# Editing a nanobody against a heavy-metal-associated domain protein

Target, a heavy-metal-associated domain-containing protein from Bacillota (possibly a single domain of it): MNKILLINRLNPDDVSEERHRIFFMIGDMKNPDTENKLIDVLHNSNLIEAQDLVLKYNGIELYITIKDIPTIVKLLCDNGFSIYGVYHPYNPEG

Starting nanobody (VHH): QVQLQESGGGLVQPGGSLRLSCAASGFTVSSSNLYWVRQAPGEGREWVSVIKSDGDPTYYADSVKGRFTIARDNVKNTLYLLMDSLKSDDTAVYYCAALIYNPDDNGYRFHWGQGTQVTVSS

Here is the predicted structure of the unmutated complex.
Amino acid sequence: MNKILLINRLNPDDVSEERHRIFFMIGDMKNPDTENKLIDVLHNSNLIEAQDLVLKYNGIELYITIKDIPTIVKLLCDNGFSIYGVYHPYNPEG
Amino acid sequence: QVQLQESGGGLVQPGGSLRLSCAASGFTVSSSNLYWVRQAPGEGREWVSVIKSDGDPTYYADSVKGRFTIARDNVKNTLYLLMDSLKSDDTAVYYCAALIYNPDDNGYRFHWGQGTQVTVSS
Repeated sequence: MNKILLINRLNPDDVSEERHRIFFMIGDMKNPDTENKLIDVLHNSNLIEAQDLVLKYNGIELYITIKDIPTIVKLLCDNGFSIYGVYHPYNPEG
Repeated sequence: QVQLQESGGGLVQPGGSLRLSCAASGFTVSSSNLYWVRQAPGEGREWVSVIKSDGDPTYYADSVKGRFTIARDNVKNTLYLLMDSLKSDDTAVYYCAALIYNPDDNGYRFHWGQGTQVTVSS
């Protein structure tokens, strides 16, 4: 039996400048040092616009283009972060 | 409502000093990670310093280590950046920012001030 995840579809062929909310599930987020390093690495990369970061208990949500995703994945892996998922989350109306 | 208002910028000669202030309202500065970020003309944003909600540790960009000091006054609900030995490369708009929980996102968002201009020129 398949579990159904409420996520928006990612289009890997999207090379446009359209920005989407992309969630990166990150390991060891209970450690406050992981949180601080994650924010530092992302901001020092100059890849992230000023207010386009939402920190969650299990990762980080960025407002980025689809073509930015592989660059962000590489950046995070190169800096020692463990990535357990990359999603385009669906936000149902509350 | 969350507001952050920077002040204390201005024109200063190389080697001079400034103290930037960030008055906060709508949240307490002791409950949030607080940041100074600067942006020079035509450049991306540079993370200058952070002070975490639990007090320790602080962080400084290599470009400002030993010259800048981040500080928090919980009584006045104000964040400070003490800048010494200023150089022309420090010329930028300086923003304070706070990482604040937003229940609608089930996560923390940055809230930004309007910025204050620091110009280091002879």

The site comprised a helical stretch of the target from Pro32 to Asn44, a loop from Ala50 to Asp52 and a strand from Leu53 to Lys56, with Arg21 and Glu61 nearby. Below, target residues are always labelled as such, and all others belong to the nanobody. Numbering is sequential along each chain and follows no antibody scheme.

All structures, and all judgments of whether an edit strengthened or weakened binding, were computed rather than measured. Each trial edited the baseline, meaning the best design so far.

## 1. p.Tyr108Ile, p.Arg109Ile and p.Phe110Val

Together, these CDR3 edits gave a poorer predicted binder than the starting design. They replaced two aromatic rings and a positive charge with branched hydrocarbon side chains. Neither design could be placed reliably on the target, so contacts offered no explanation.

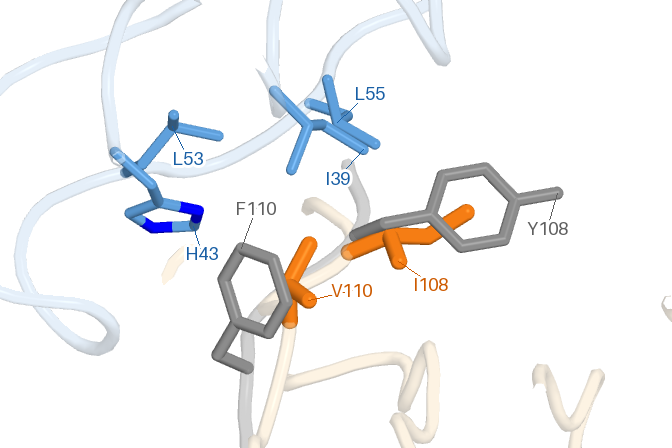
The edits p.Phe110Val and p.Tyr108Ile near target Ile39, His43, Leu53 and Leu55, with old side chains gray, new ones orange and target residues blue. In every panel, a dashed line is a polar contact in that particular model; the discussion ignores those that don't recur across predictions.

## 2. p.Leu99Phe

This CDR3 edit was expected to reduce affinity. It exchanged an aliphatic side chain for a larger aromatic one, but the binding mode remained uncertain, as did the cause of the decline.

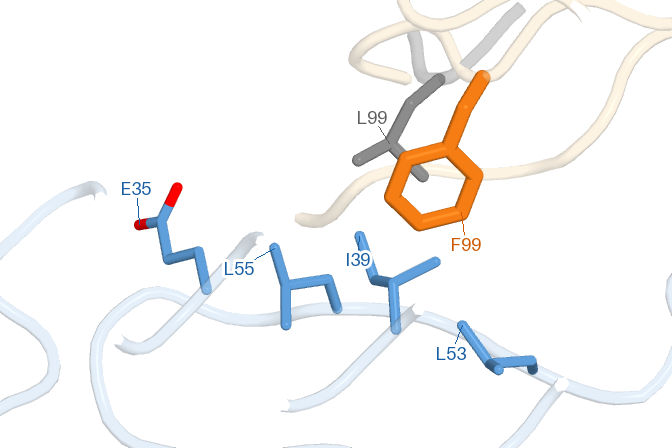
The edit p.Leu99Phe near target Glu35, Ile39, Leu53 and Leu55.

## 3. p.Tyr35Arg

This CDR1 edit was expected to enhance affinity greatly, and it became the baseline. The nanobody now had a well-defined pose, in which Arg35 formed a salt bridge with target Glu35 and a hydrogen bond to target Asn36. Arginine's positive charge and hydrogen-bond donors probably suited this acidic, polar part of the helix better than neutral tyrosine did.

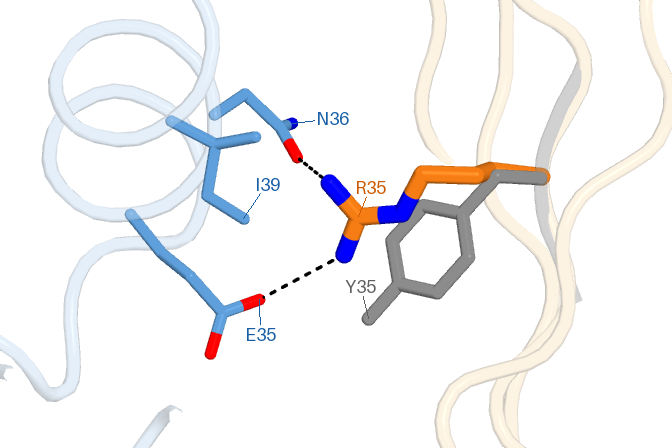
The edit p.Tyr35Arg near target Glu35, Asn36 and Ile39, with the old binder laid onto the new pose.

## 4. p.Phe110Trp

Enlarging this CDR3 ring was expected to hurt badly. Phe110 had rested against target Ile39 and Leu53, whereas the tryptophan variant had no dependable placement. The bulkier indole may not have fitted between helix and strand.

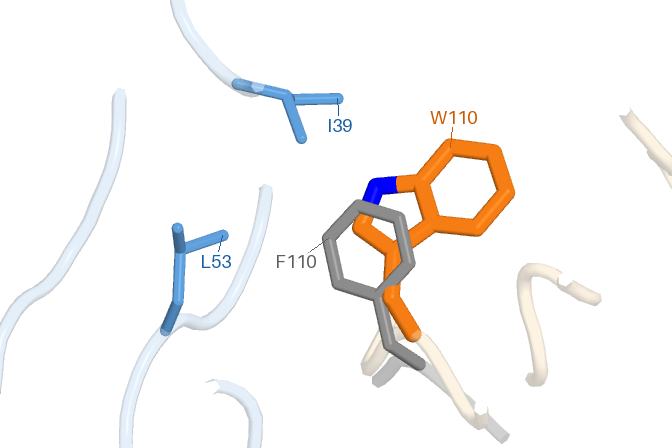
The edit p.Phe110Trp beside target Ile39 and Leu53.

## 5. p.Arg35Tyr, p.Asp105Glu and p.Gly107Ile

This combination was a far poorer predicted binder, and its pose was uncertain. It removed the arginine that had bonded to target Glu35 and Asn36. In CDR3, Asp105 had lain against target Val54 and made a backbone hydrogen bond to target Lys56, close to the like charge of target Glu61. Glutamate kept that charge on a longer side chain, while isoleucine added bulk where Gly107 had skimmed the strand. Any of these changes could have contributed.

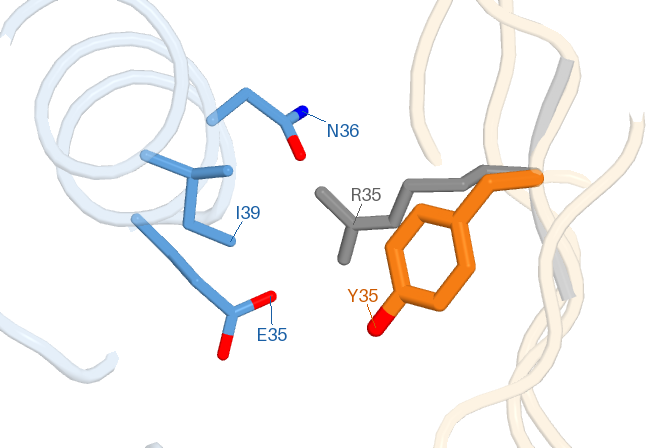
The edit p.Arg35Tyr near target Glu35, Asn36 and Ile39, with the variant laid onto the earlier pose.

## 6. p.Gly107Ile

Alone, this edit was expected to reduce affinity sharply. Gly107 had only grazed target Val54, Leu55 and Lys56, yet replacing it was enough to lose the defined pose. Glycine probably allowed a close approach or a backbone bend that isoleucine could not. Light contact did not mean that a position was free to change.

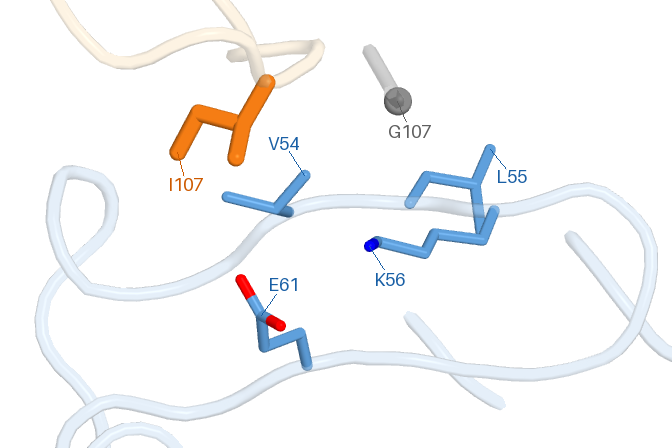
The edit p.Gly107Ile near target Val54, Leu55, Lys56 and Glu61, with the variant laid onto the earlier pose.

## 7. p.Gly55Pro, p.Leu99Phe and p.Asn106Asp

These edits were expected to help, and all three entered the baseline. Leu99 had packed against target Leu55, and Phe99 reached target Ile39 and Leu53 as well. Position 55 in CDR2 still made no lasting contact, and position 106 in CDR3 still brushed target Lys56.

Elsewhere, Arg109 gained a salt bridge with target Asp52. Phe110 left target Ile39, met target Ala50 and formed a main-chain hydrogen bond with target Leu53, while Trp112 lost target His43. Fuller hydrophobic packing by Phe99 was a plausible contributor. However, the same edit had been unfavorable in trial 2, so any benefit presumably depended on Arg35 or the accompanying edits.

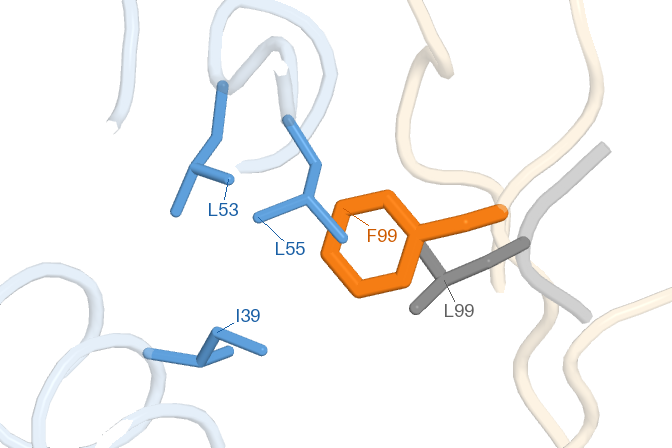
The edit p.Leu99Phe beside target Ile39, Leu53 and Leu55.

## 8. p.Arg35Gly, p.Tyr59Val and p.Tyr108Arg

Spread over all three CDRs, these edits made a much poorer predicted binder. Arg35 touched target Asn36 and Ile39 only lightly in this baseline, and glycine lost even that. Val59 kept contact with target Pro32 and added target Asp33. Arg108 kept the main-chain bond to target Leu55 and formed a salt bridge with target Glu35.

Meanwhile, Lys52 lost its own bridge to that glutamate, Arg109 lost its bridge to target Asp52, and Phe99 parted from target Leu53. The new contacts apparently did not repay those given up.

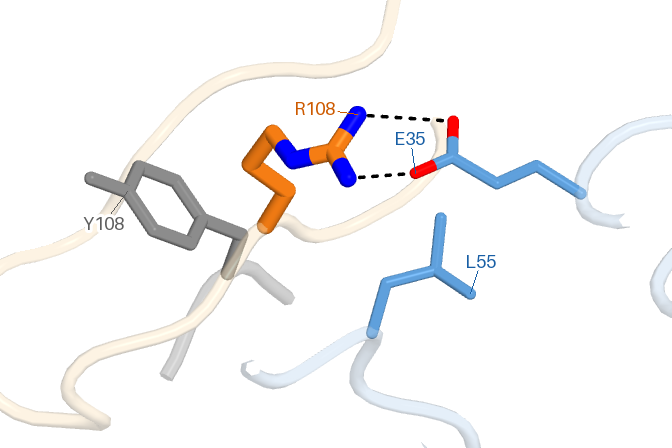
The edit p.Tyr108Arg beside target Glu35 and Leu55.

## 9. p.Asn33His, p.Val50Ser and p.Gly107Ser

This set was expected to reduce affinity substantially. Asn33 in CDR1 had grazed target Glu35 and Leu55, Val50 in CDR2 had grazed target Asn36, and Gly107 had skirted the strand. The variant could not be positioned with confidence. That fitted a need for glycine at 107, although the serine there was not tested alone.

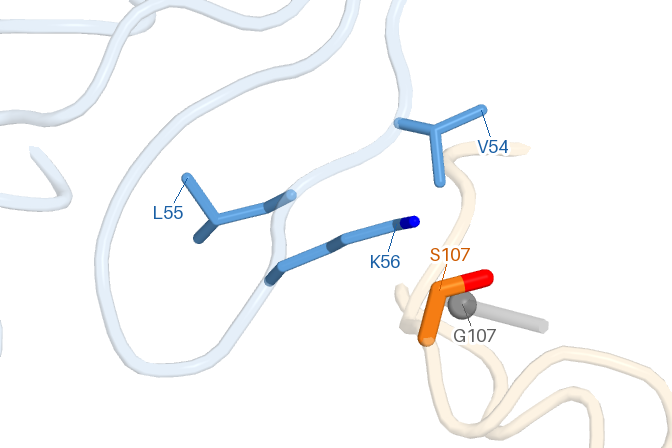
The edit p.Gly107Ser near target Val54, Leu55 and Lys56.

## 10. p.Leu34Met, p.Asp54Gly and p.Tyr101Trp

These edits, one in each CDR, gave a better predicted binder and were carried forward. None of the positions held a steady contact with the target before or after, so direct contacts did not explain the gain. An effect on loop shape was one possibility.

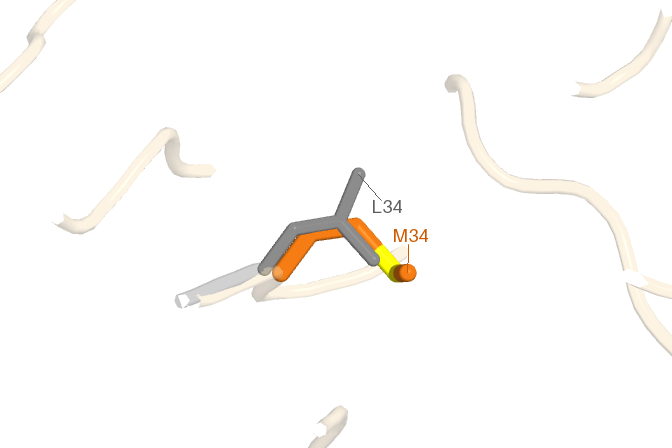
The edit p.Leu34Met, with no target residue close enough to be drawn.

## 11. p.Val50Thr, p.Asp106Tyr and p.Arg109Lys

Together these were expected to hurt considerably. Positions 50 and 106 kept their glancing contacts. Like arginine, Lys109 hydrogen-bonded to the backbone of target Gln51 and lay against target Val54, but it lacked the salt bridge to target Asp52. Framework Trp47 also stopped packing against target Asp40. Arginine's longer reach and forked tip may have mattered beyond its charge.

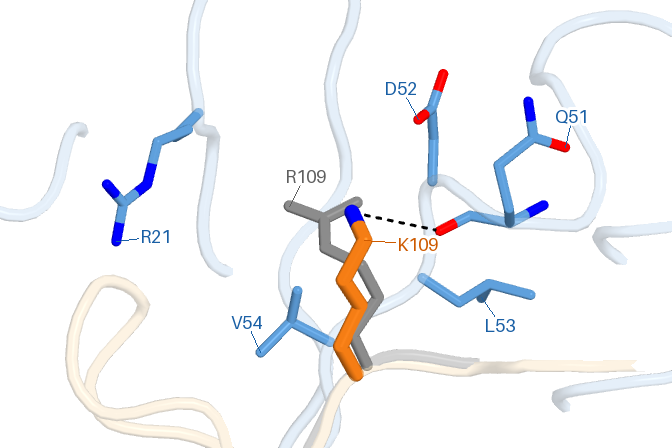
The edit p.Arg109Lys near target Arg21 and Gln51 to Val54.

## 12. p.Ser31Asp, p.Asn33Asp and p.Arg109Ile

The result was a far poorer predicted binder. In CDR1, position 31 stayed out of steady contact, but Asp33 put a negative charge near target Glu35. Ile109 rested on target Gln51 without arginine's hydrogen bond or salt bridge. Repulsion and lost polar bonds probably outweighed the new packing of Phe110 against target Ile39 and Trp112 against target His43.

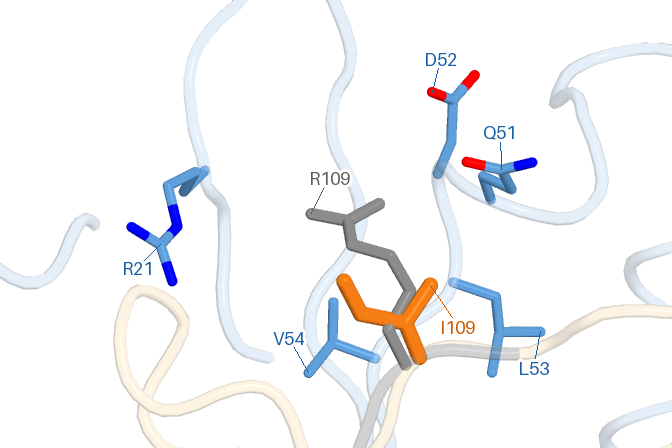
The edit p.Arg109Ile near target Arg21 and Gln51 to Val54.

## 13. p.Arg35Phe, p.Asp105Thr and p.Gly107Ala

These edits were expected to reduce affinity greatly, and they left the pose unresolved. In this baseline Arg35 again bonded to target Glu35 and Asn36, which a phenylalanine side chain could not do. The other edits altered the CDR3 segment beside target Val54 to Lys56, so both helix and strand contacts may have suffered.

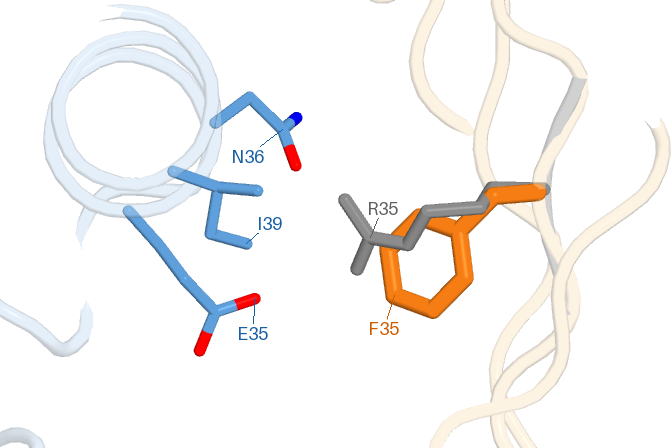
The edit p.Arg35Phe near target Glu35, Asn36 and Ile39, with the variant laid onto the earlier pose.

## 14. p.Asn33Arg, p.Tyr108Arg and p.Phe110Ser

This variant was a poorer predicted binder. Arg33 gained a salt bridge to target Glu35 as Lys52 lost one. Positions 108 and 110 kept their main-chain bonds to the strand. Ser110 added hydrogen bonds to the target backbone but gave up the ring's packing against target His43 and Ala50. Trp112 picked up target His43, while Phe99 lost target Leu53. The added polar bonds seemingly could not replace the lost packing.

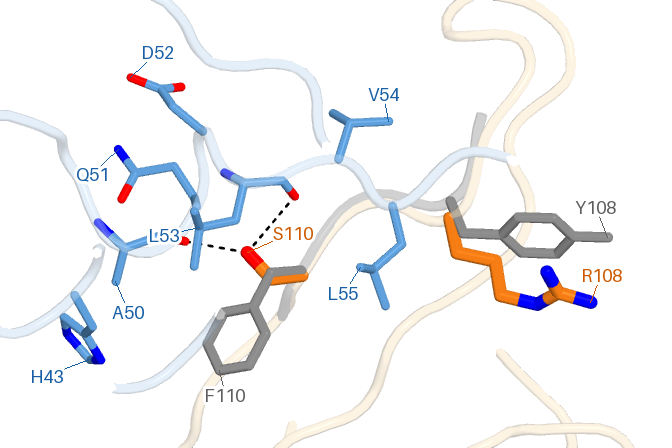
The edits p.Phe110Ser and p.Tyr108Arg near target His43 and Ala50 to Leu55.

## 15. p.Ser31Asp, p.Arg35Tyr and p.Phe99Leu

This combination was expected to hurt severely. Position 31 again made no steady contact. Tyr35 merely brushed target Asn36 and Ile39, without arginine's polar bonds, and Leu99 retained only target Leu55. Trp47 moved from target Asn36 and Asp40 toward target Ile39 and His43, and Tyr59 lost target Pro32. The two reversions probably loosened the hold on the helix.

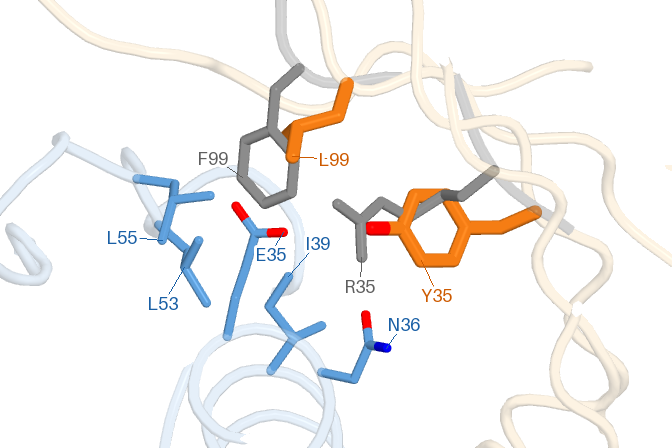
The edits p.Phe99Leu and p.Arg35Tyr near target Glu35, Asn36, Ile39, Leu53 and Leu55.

## 16. p.Arg35Tyr, p.Phe99Leu and p.Asp104Tyr

With a different third edit, the same reversions again gave a much poorer predicted binder. The pose shifted, leaving Tyr35 and Leu99 in only faint contact with target Ile39 and Leu55, respectively. Trp47 and Tyr59 lost the same helix contacts as in trial 15. Position 104 in CDR3 engaged the target in neither design, which left the shared reversions as the likelier cause.

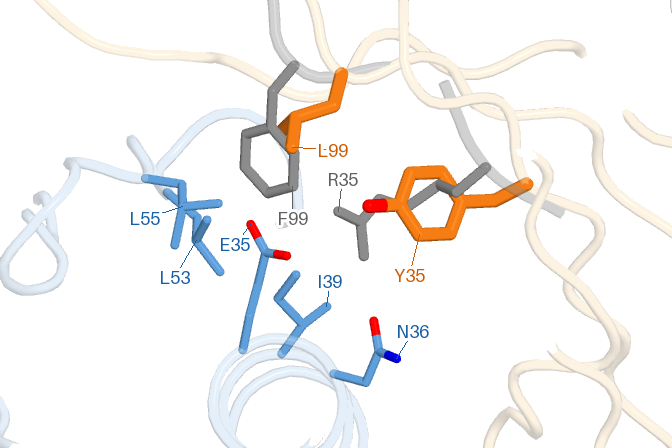
The edits p.Phe99Leu and p.Arg35Tyr with target Glu35, Asn36, Ile39, Leu53 and Leu55.

## 17. p.Val50Leu, p.Asp105Ile and p.Gly107Ala

These hydrophobic edits were expected to reduce affinity markedly. Val50 had brushed target Asn36, while Asp105 and Gly107 had lain along the strand, and the variant had no reliable pose. Every variant that replaced Gly107 shared that fate, suggesting that even a methyl group was unwelcome, although alanine was never tested alone.

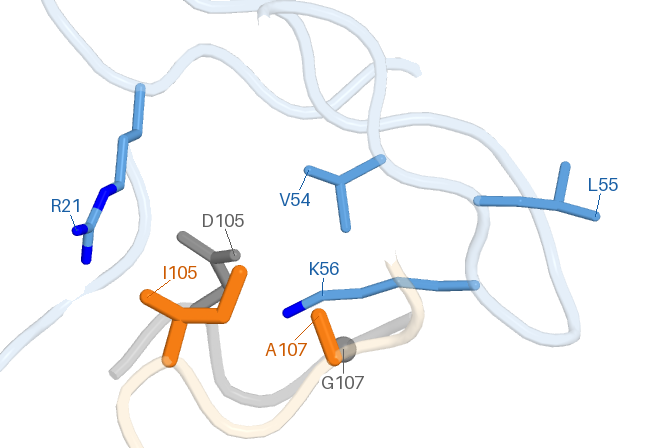
The edits p.Asp105Ile and p.Gly107Ala near target Arg21, Val54, Leu55 and Lys56.

## The final design and what the predictions favored

The best design came from trial 10 and was a far better predicted binder than the start. It carried p.Leu34Met, p.Tyr35Arg, p.Asp54Gly, p.Gly55Pro, p.Leu99Phe, p.Tyr101Trp and p.Asn106Asp.

Final sequence: QVQLQESGGGLVQPGGSLRLSCAASGFTVSSSNMRWVRQAPGEGREWVSVIKSGPDPTYYADSVKGRFTIARDNVKNTLYLLMDSLKSDDTAVYYCAAFIWNPDDDGYRFHWGQGTQVTVSS

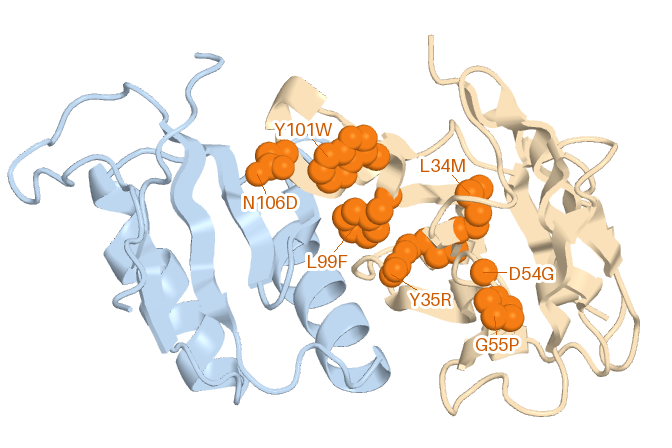
The final complex, with the target pale blue, the binder pale orange and side chains that differ from the start as orange spheres.

At the helix, the predictions favored positive charge facing target Glu35. This came from Lys52 and from Arg35, the only edit expected to help on its own. Tyr59 and framework Arg45 and Trp47 extended the contact along the helix.

Between helix and strand, the favored design used phenylalanine at 99 against target Ile39, Leu53 and Leu55, and at 110 against target His43 and Ala50, with Trp112 alongside. Along the strand, the predictions favored backbone hydrogen bonds from Asp105, Tyr108 and Phe110, glycine at 107, and arginine at 109 reaching target Asp52.

The clearest things to avoid, each tested alone, were isoleucine at 107 and tryptophan at 110. Combined edits also argued, less directly, against other replacements of Gly107, removing Arg35 or Arg109, shrinking Phe99 or Phe110, and placing negative charge beside target Glu35.